The starting design was an 88-residue minibinder with two helices, both rich in hydrophobic residues and joined by a very acidic stretch. Its target was a bacterial ABM domain-containing protein, and at the outset it could not be placed reliably anywhere on that surface. All structures and binding effects described here were predicted by computer, not measured.

Target sequence: MIIVLATVESTTEDINNLHQAIVDMQTATIETEPGNISYTFTTEIANPSTMHIVEKWQSMDALKEHFTTPHMAAFQKAMAGYPPKSMDVKLYEVAQELPFPEM

Starting binder: EKKDKESEDEIIIIIIQIIQFIMQILYPVRQAIKEVEEEEENGNEDDDDDDDEKKEEVEELKELYEQLMGILYYAITFFKIILILLLD

Each step changed the reference, meaning the best design up to that point, and was compared with it. The changes are all in the binder.

## Step 1: positions 27 and 73

Y27->H + Y73->E ranked about the same as the start, which stayed the reference. This variant did take up a defined position. In helix 1, H27 lay against the target's P83, P84 and K85 and hydrogen-bonded to the P83 backbone. In helix 2, E73 formed a salt bridge with target K77. Both are reasonable pairings, but together they brought no predicted gain.

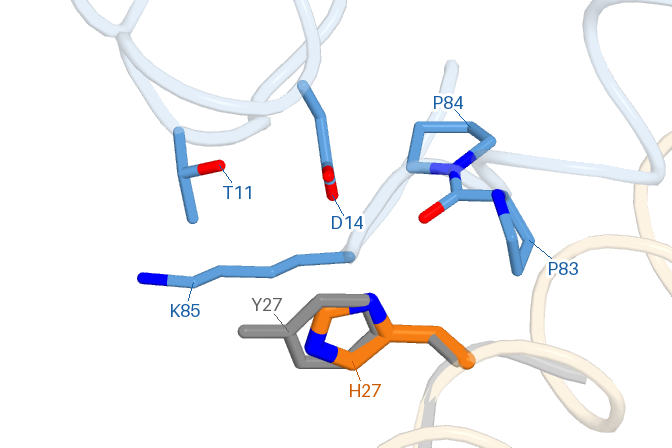
Y27->H near target P83, P84 and K85, with the old side chain in gray, the new one in orange and target residues in blue. Here and below, any dashes link polar atoms that lie close in one sampled model; some don't hold up in repeat predictions, and the text doesn't count them.

## Step 2: positions 24 and 26

With Q24->K + L26->M, the ranking hardly moved, and neither change was kept. One added a positive charge to helix 1, and the other swapped a branched hydrophobic side chain for a more flexible one. The binder's placement remained uncertain, so there were no contacts to interpret.

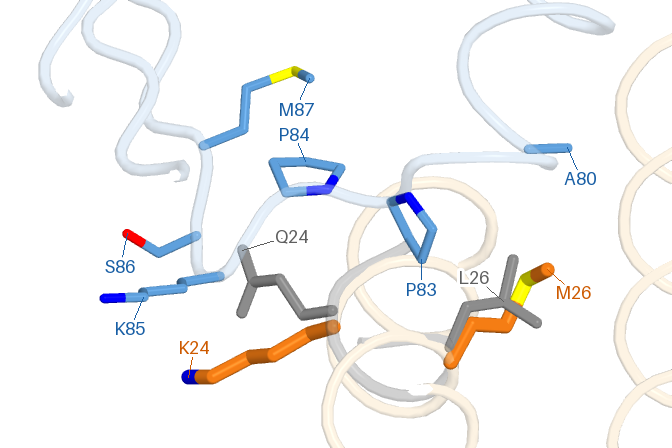
L26->M and Q24->K, shown with target A80 and the stretch from P83 to M87.

## Step 3: positions 24 and 83

Q24->E + L83->A also came out level with the reference and was set aside. Here the binder did settle, with E24 touching target S86 and hydrogen-bonding to the backbone of M87. The small A83 only grazed target K64 and T68. As in step 1, having plausible contacts was not enough to move the design up.

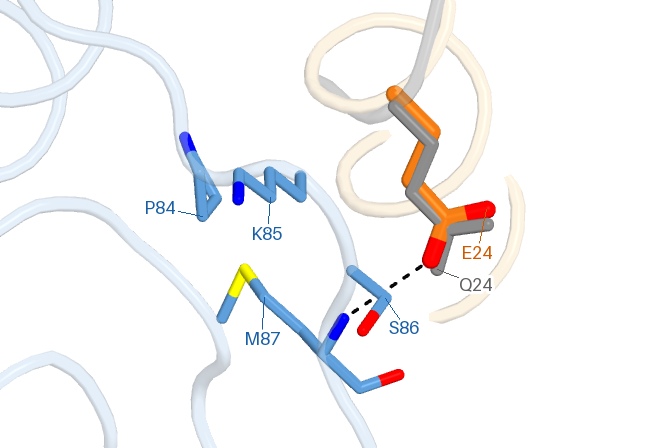
Q24->E beside target P84, K85, S86 and M87.

## Step 4: positions 26, 30 and 79

L26->V + R30->K + F79->Y ranked worse, so the start remained the reference. The changes shortened a hydrophobic side chain, replaced a guanidinium group with an amine and added a hydroxyl to a ring. All are conservative on paper. Without a dependable pose before or after, the predicted loss could not be traced to any of them.

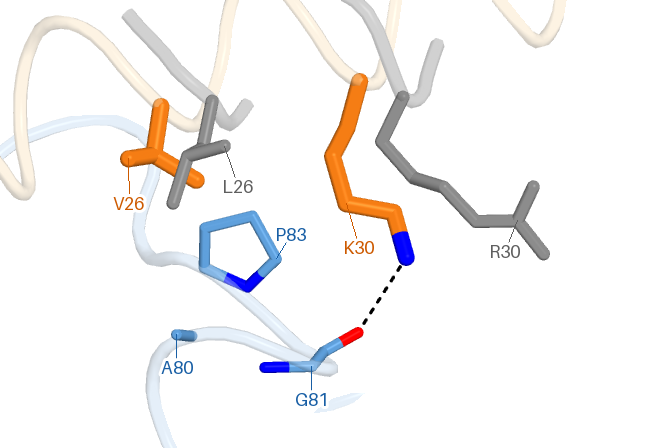
R30->K and L26->V near target A80, G81 and P83.

## Step 5: positions 23, 26 and 84

M23->L + L26->R + I84->V gave a predicted loss and was dropped. Putting a charged arginine in place of leucine was the most drastic change chemically. However, it came with two others and the binder still had no settled position, so the cause stayed open.

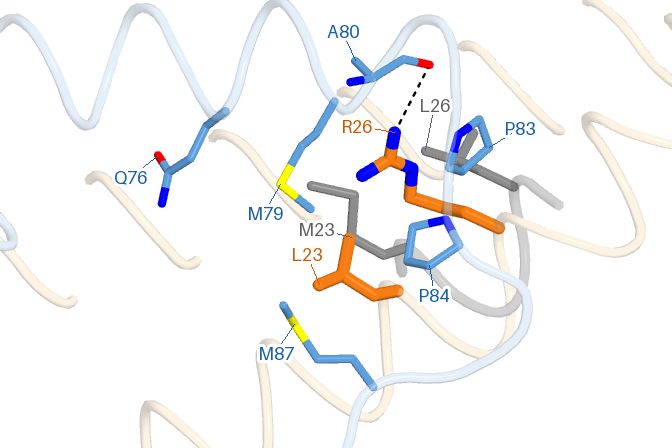
M23->L and L26->R with target Q76, M79, A80, P83, P84 and M87.

## Step 6: positions 23 and 24

M23->L + Q24->F ranked below the reference and was not carried forward. Again there was no trustworthy interface to inspect. Leucine at 23 had now appeared in two losing variants, which hinted that it was a poor fit, although it was never tried alone.

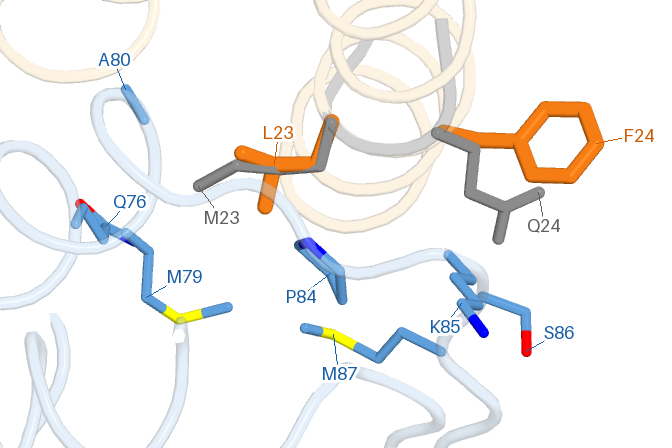
M23->L and Q24->F with target Q76, M79, A80 and P84 through M87.

## Step 7: positions 23, 38 and 72

M23->F + E38->R + L72->H ranked better and became the new reference. The binder now had a defined pose, with F23 nestled among target M79, P83, P84 and M87. H72 in helix 2 brushed target Q76, while R38 made no consistent contact.

Methionines and prolines make a good bed for an aromatic ring, and a broad, rigid phenylalanine may cover this patch better than methionine or leucine. That made F23 the likeliest contributor, but the three changes were never separated.

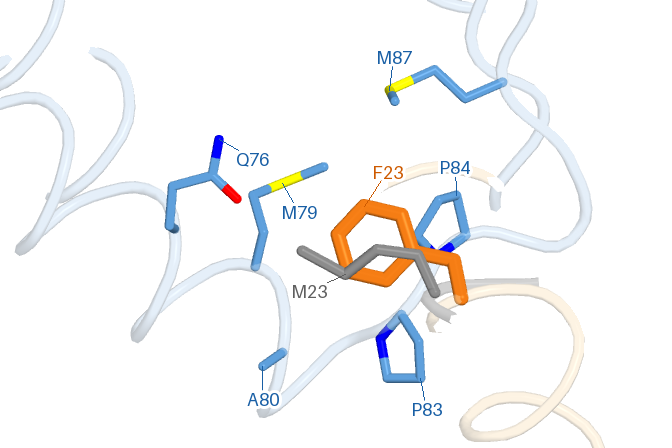
M23->F among target Q76, M79, A80, P83, P84 and M87.

## Step 8: position 30

R30->H on its own produced a predicted loss, and arginine stayed. R30 had formed a salt bridge with target D14 while lying along Y82 and P83. With histidine there, the binder could no longer be placed reliably. Histidine is shorter and mostly neutral, so it probably could not supply the reach and charge that tied this part of helix 1 down.

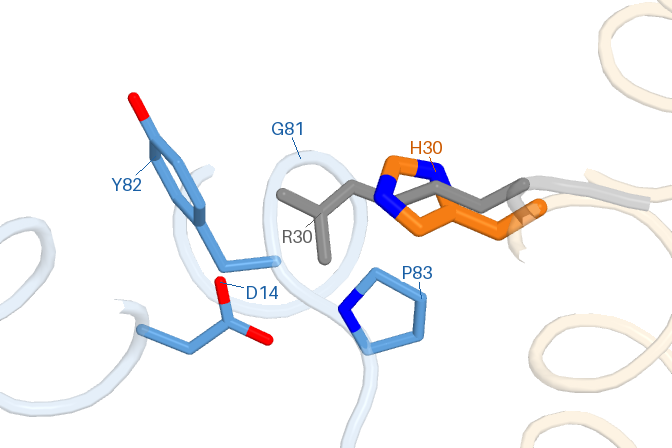
R30->H near target D14, G81, Y82 and P83.

## Step 9: position 15

I15->A was a predicted gain and went into the reference. I15 had rested against target F67, whereas A15 had no lasting contact with the target. Elsewhere, helix 2 engaged more closely: H72 and I76 now leaned on target Q76, and K80 on T68. Helix 1 gave up some contacts, namely E8 with target K64, I19 with M87 and F23 with P83.

Removing a hydrophobic contact can therefore help. One reading is that the bulky isoleucine had propped the binder up, and that trimming it let helix 2 come closer.

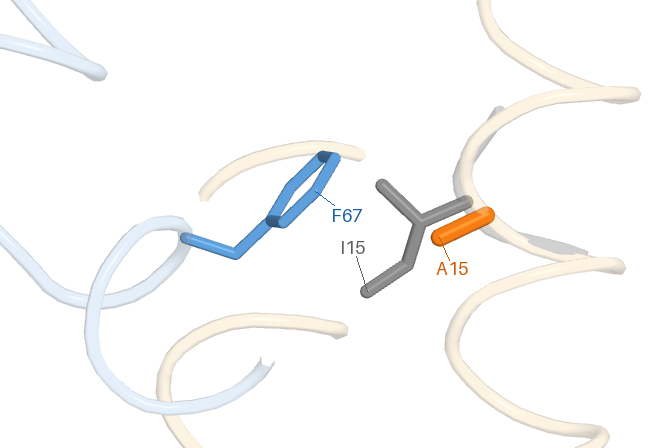
I15->A next to target F67.

## Step 10: positions 20 and 27

Q20->K + Y27->H improved the ranking, and both were carried forward. K20 did what Q20 had done, lying against target M87 and hydrogen-bonding to its backbone. H27 kept the tyrosine's contacts with target P83, P84 and K85 and added a hydrogen bond to the P83 backbone. Further along helix 1, I12 lost touch with target M60.

A proline carbonyl can accept a hydrogen bond, and histidine offers a donor within a compact ring. This may explain the predicted gain, but K20 could have contributed too. The same H27 bond had appeared in step 1 without a benefit, in a different background.

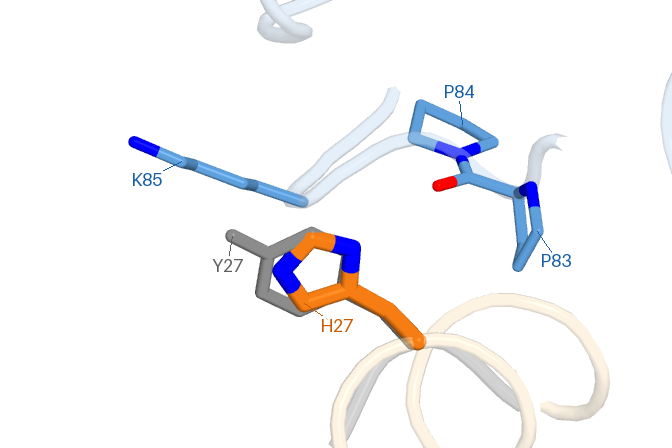
Y27->H against target P83, P84 and K85.

## Step 11: positions 9 and 65

D9->E + Y65->M ranked worse and was discarded. D9 had touched target M60 and formed a salt bridge with K64. The longer E9 still touched M60, but lost the bridge and came close to the like-charged target E93. Y65 had hydrogen-bonded to the backbone of target A80, while M65, with no hydroxyl, only skimmed A80 and P83.

Binder L87 also lost contact with target D61. New contacts from E8, I19 and K80 evidently did not compensate. Each change removed a specific polar interaction, so either could have been responsible.

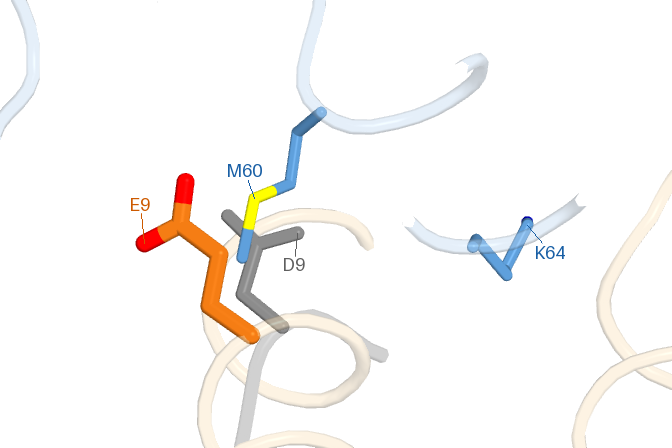
D9->E near target M60 and K64.

## Step 12: positions 73 and 84

Y73->E + I84->K brought a predicted gain and became the reference. Position 73 had no stable target contact before or after, so the bridge to target K77 from step 1 did not return. K84 sat against target T68, as I84 had, and binder I76 picked up a contact with target A73.

These small differences explained little. Replacing exposed hydrophobic side chains with charged ones may have suited the edge of the interface, where lysine can touch a threonine with its carbon chain and keep its charge in water.

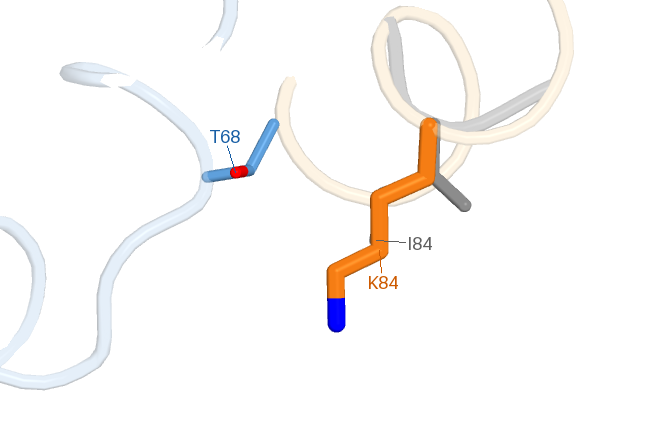
I84->K beside target T68.

## Step 13: positions 8 and 87

E8->F + L87->K ranked far worse, and the reference kept both original residues. E8 had formed a salt bridge with target K64, albeit close to the like-charged D61, and F8 merely rested against K64. L87 had spanned target D61, K64 and E65, whereas K87 reached only E65, with which it formed a salt bridge.

Binder K5 also lost its bridge to target D61, along with its unfavorable proximity to K64, and I12 left target L63. L83 gained a contact with target T68. The large predicted loss probably reflected disruption of the charged network at this end of the site, though the two changes could not be weighed separately.

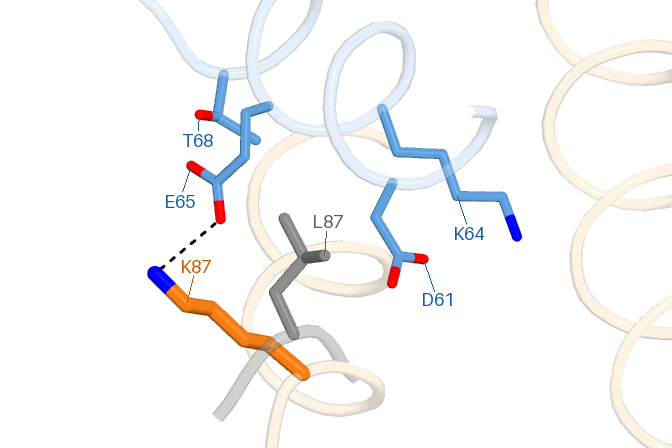
L87->K with target D61, K64, E65 and T68.

## Step 14: positions 2 and 83

K2->E + L83->I made no real difference to the ranking and was not adopted. Position 2 had no regular contact with the target in either form. L83 had touched target K64, and I83 reached F67 and T68 as well. I12 gained target M60 and A15 gained F67, but E8 lost both its bridge to K64 and its closeness to D61. The extra packing and the lost bridge may have offset each other.

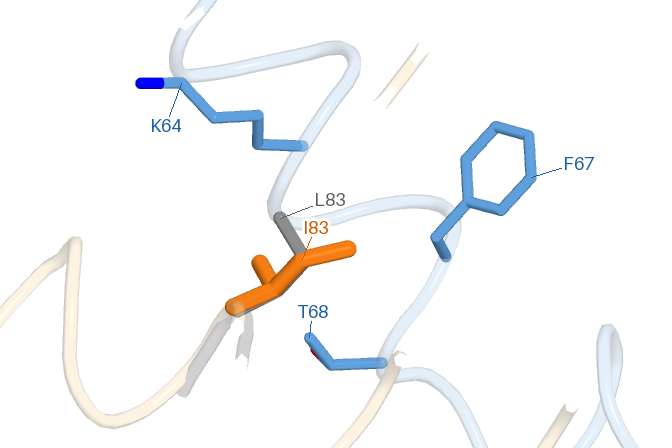
L83->I near target K64, F67 and T68.

## Step 15: position 80

K80->V left the design ranked about where it was, so lysine remained. Both side chains lay against target T68. Elsewhere, E8 moved away from target D61 and I12 lost contact with K64. This position seemed to need only some hydrocarbon against the threonine, with little role for the charge.

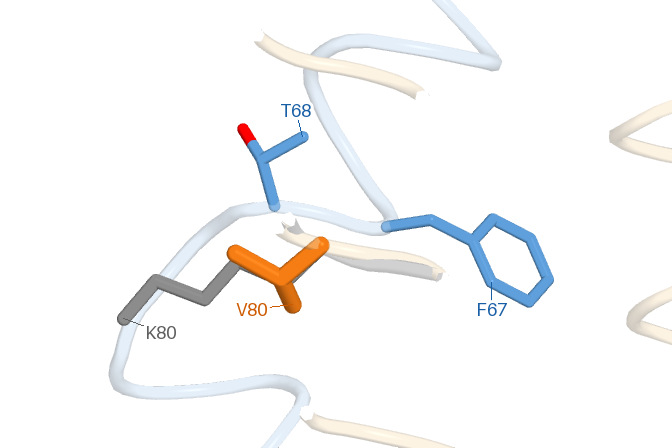
K80->V beside target F67 and T68.

## Step 16: position 40

E40->I caused a large predicted loss and was rejected. Neither residue made a sustained target contact, yet the interface shifted. Y65 lost its hydrogen bond to target A80, M69 also left A80, and I19 left Q76. In exchange, I12 touched target M60, F23 touched P83, and R30 hydrogen-bonded to the G81 backbone.

The effect was presumably indirect. A hydrophobic residue in this highly charged part of helix 1 may have altered how the two helices sat together.

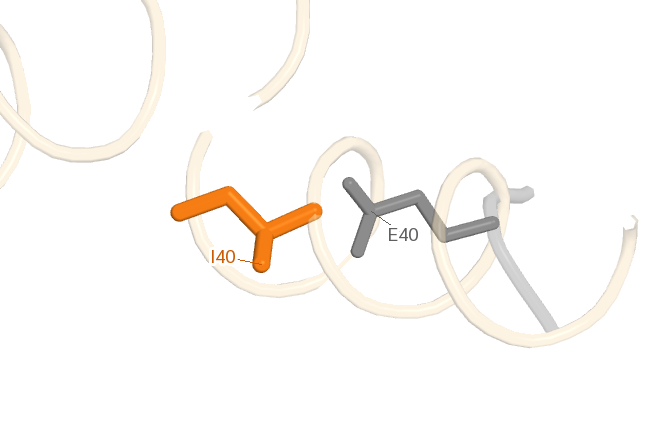
E40->I with the old binder laid onto the new pose, and no target residue near enough to be drawn.

## Step 17: position 30

R30->H, tried in the current reference, ranked worse and was not kept. This time the pose held, showing what went missing. H30 still touched target P83 but lost both the salt bridge to D14 and the contact with Y82. Neighboring H27 lost its packing against P83, while I19 gained a contact with target M87. As in step 8, the result suggested that arginine's length and charge mattered here.

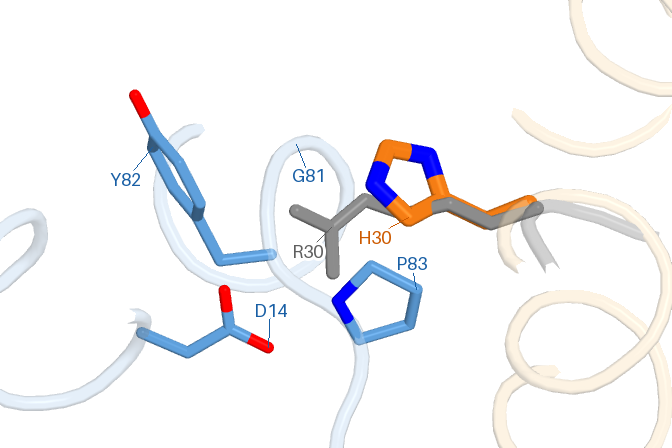
R30->H with target D14, G81, Y82 and P83.

## The resulting design

The best design was the one from step 12, carrying I15->A + Q20->K + M23->F + Y27->H + E38->R + L72->H + Y73->E + I84->K. It ranked far better than the start and had a confidently predicted interface.

Final binder: EKKDKESEDEIIIIAIQIIKFIFQILHPVRQAIKEVEREEENGNEDDDDDDDEKKEEVEELKELYEQLMGIHEYAITFFKIILKLLLD

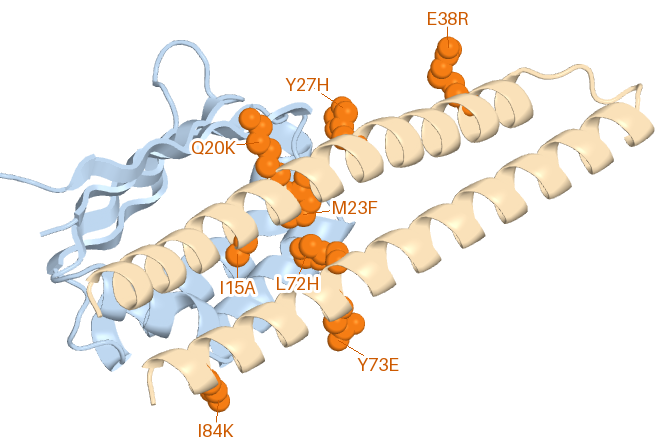
The final complex, with the target in pale blue, the binder in pale orange and side chains that differ from the start as orange spheres.

## What this target wants

The predictions favored hydrophobic coverage along helix 1: I12 and I16 around target F67, F23 against target M79 and P84, and L26 against A80 and P83. Beside that patch, a small residue at 15 did better than isoleucine.

Polar groups framed this surface. The clearest preference was for arginine at 30, reaching target D14. The best design also had hydrogen bonds from H27 to the target's P83 backbone, from Y65 to the A80 backbone and from H72 to Q76, though none was tested alone. At the other end, binder K5 paired with target D61, E8 and D9 paired with K64, and L87 lay across D61, K64 and E65. Near target T68 there was more freedom, with lysine or valine tolerated at 80 and lysine at 84.

The predictions argued against histidine at 30, isoleucine at the distant position 40, and combinations that broke the salt bridges around target D61 and K64 while also changing Y65 or L87. Leucine at 23 was suspect on weaker evidence.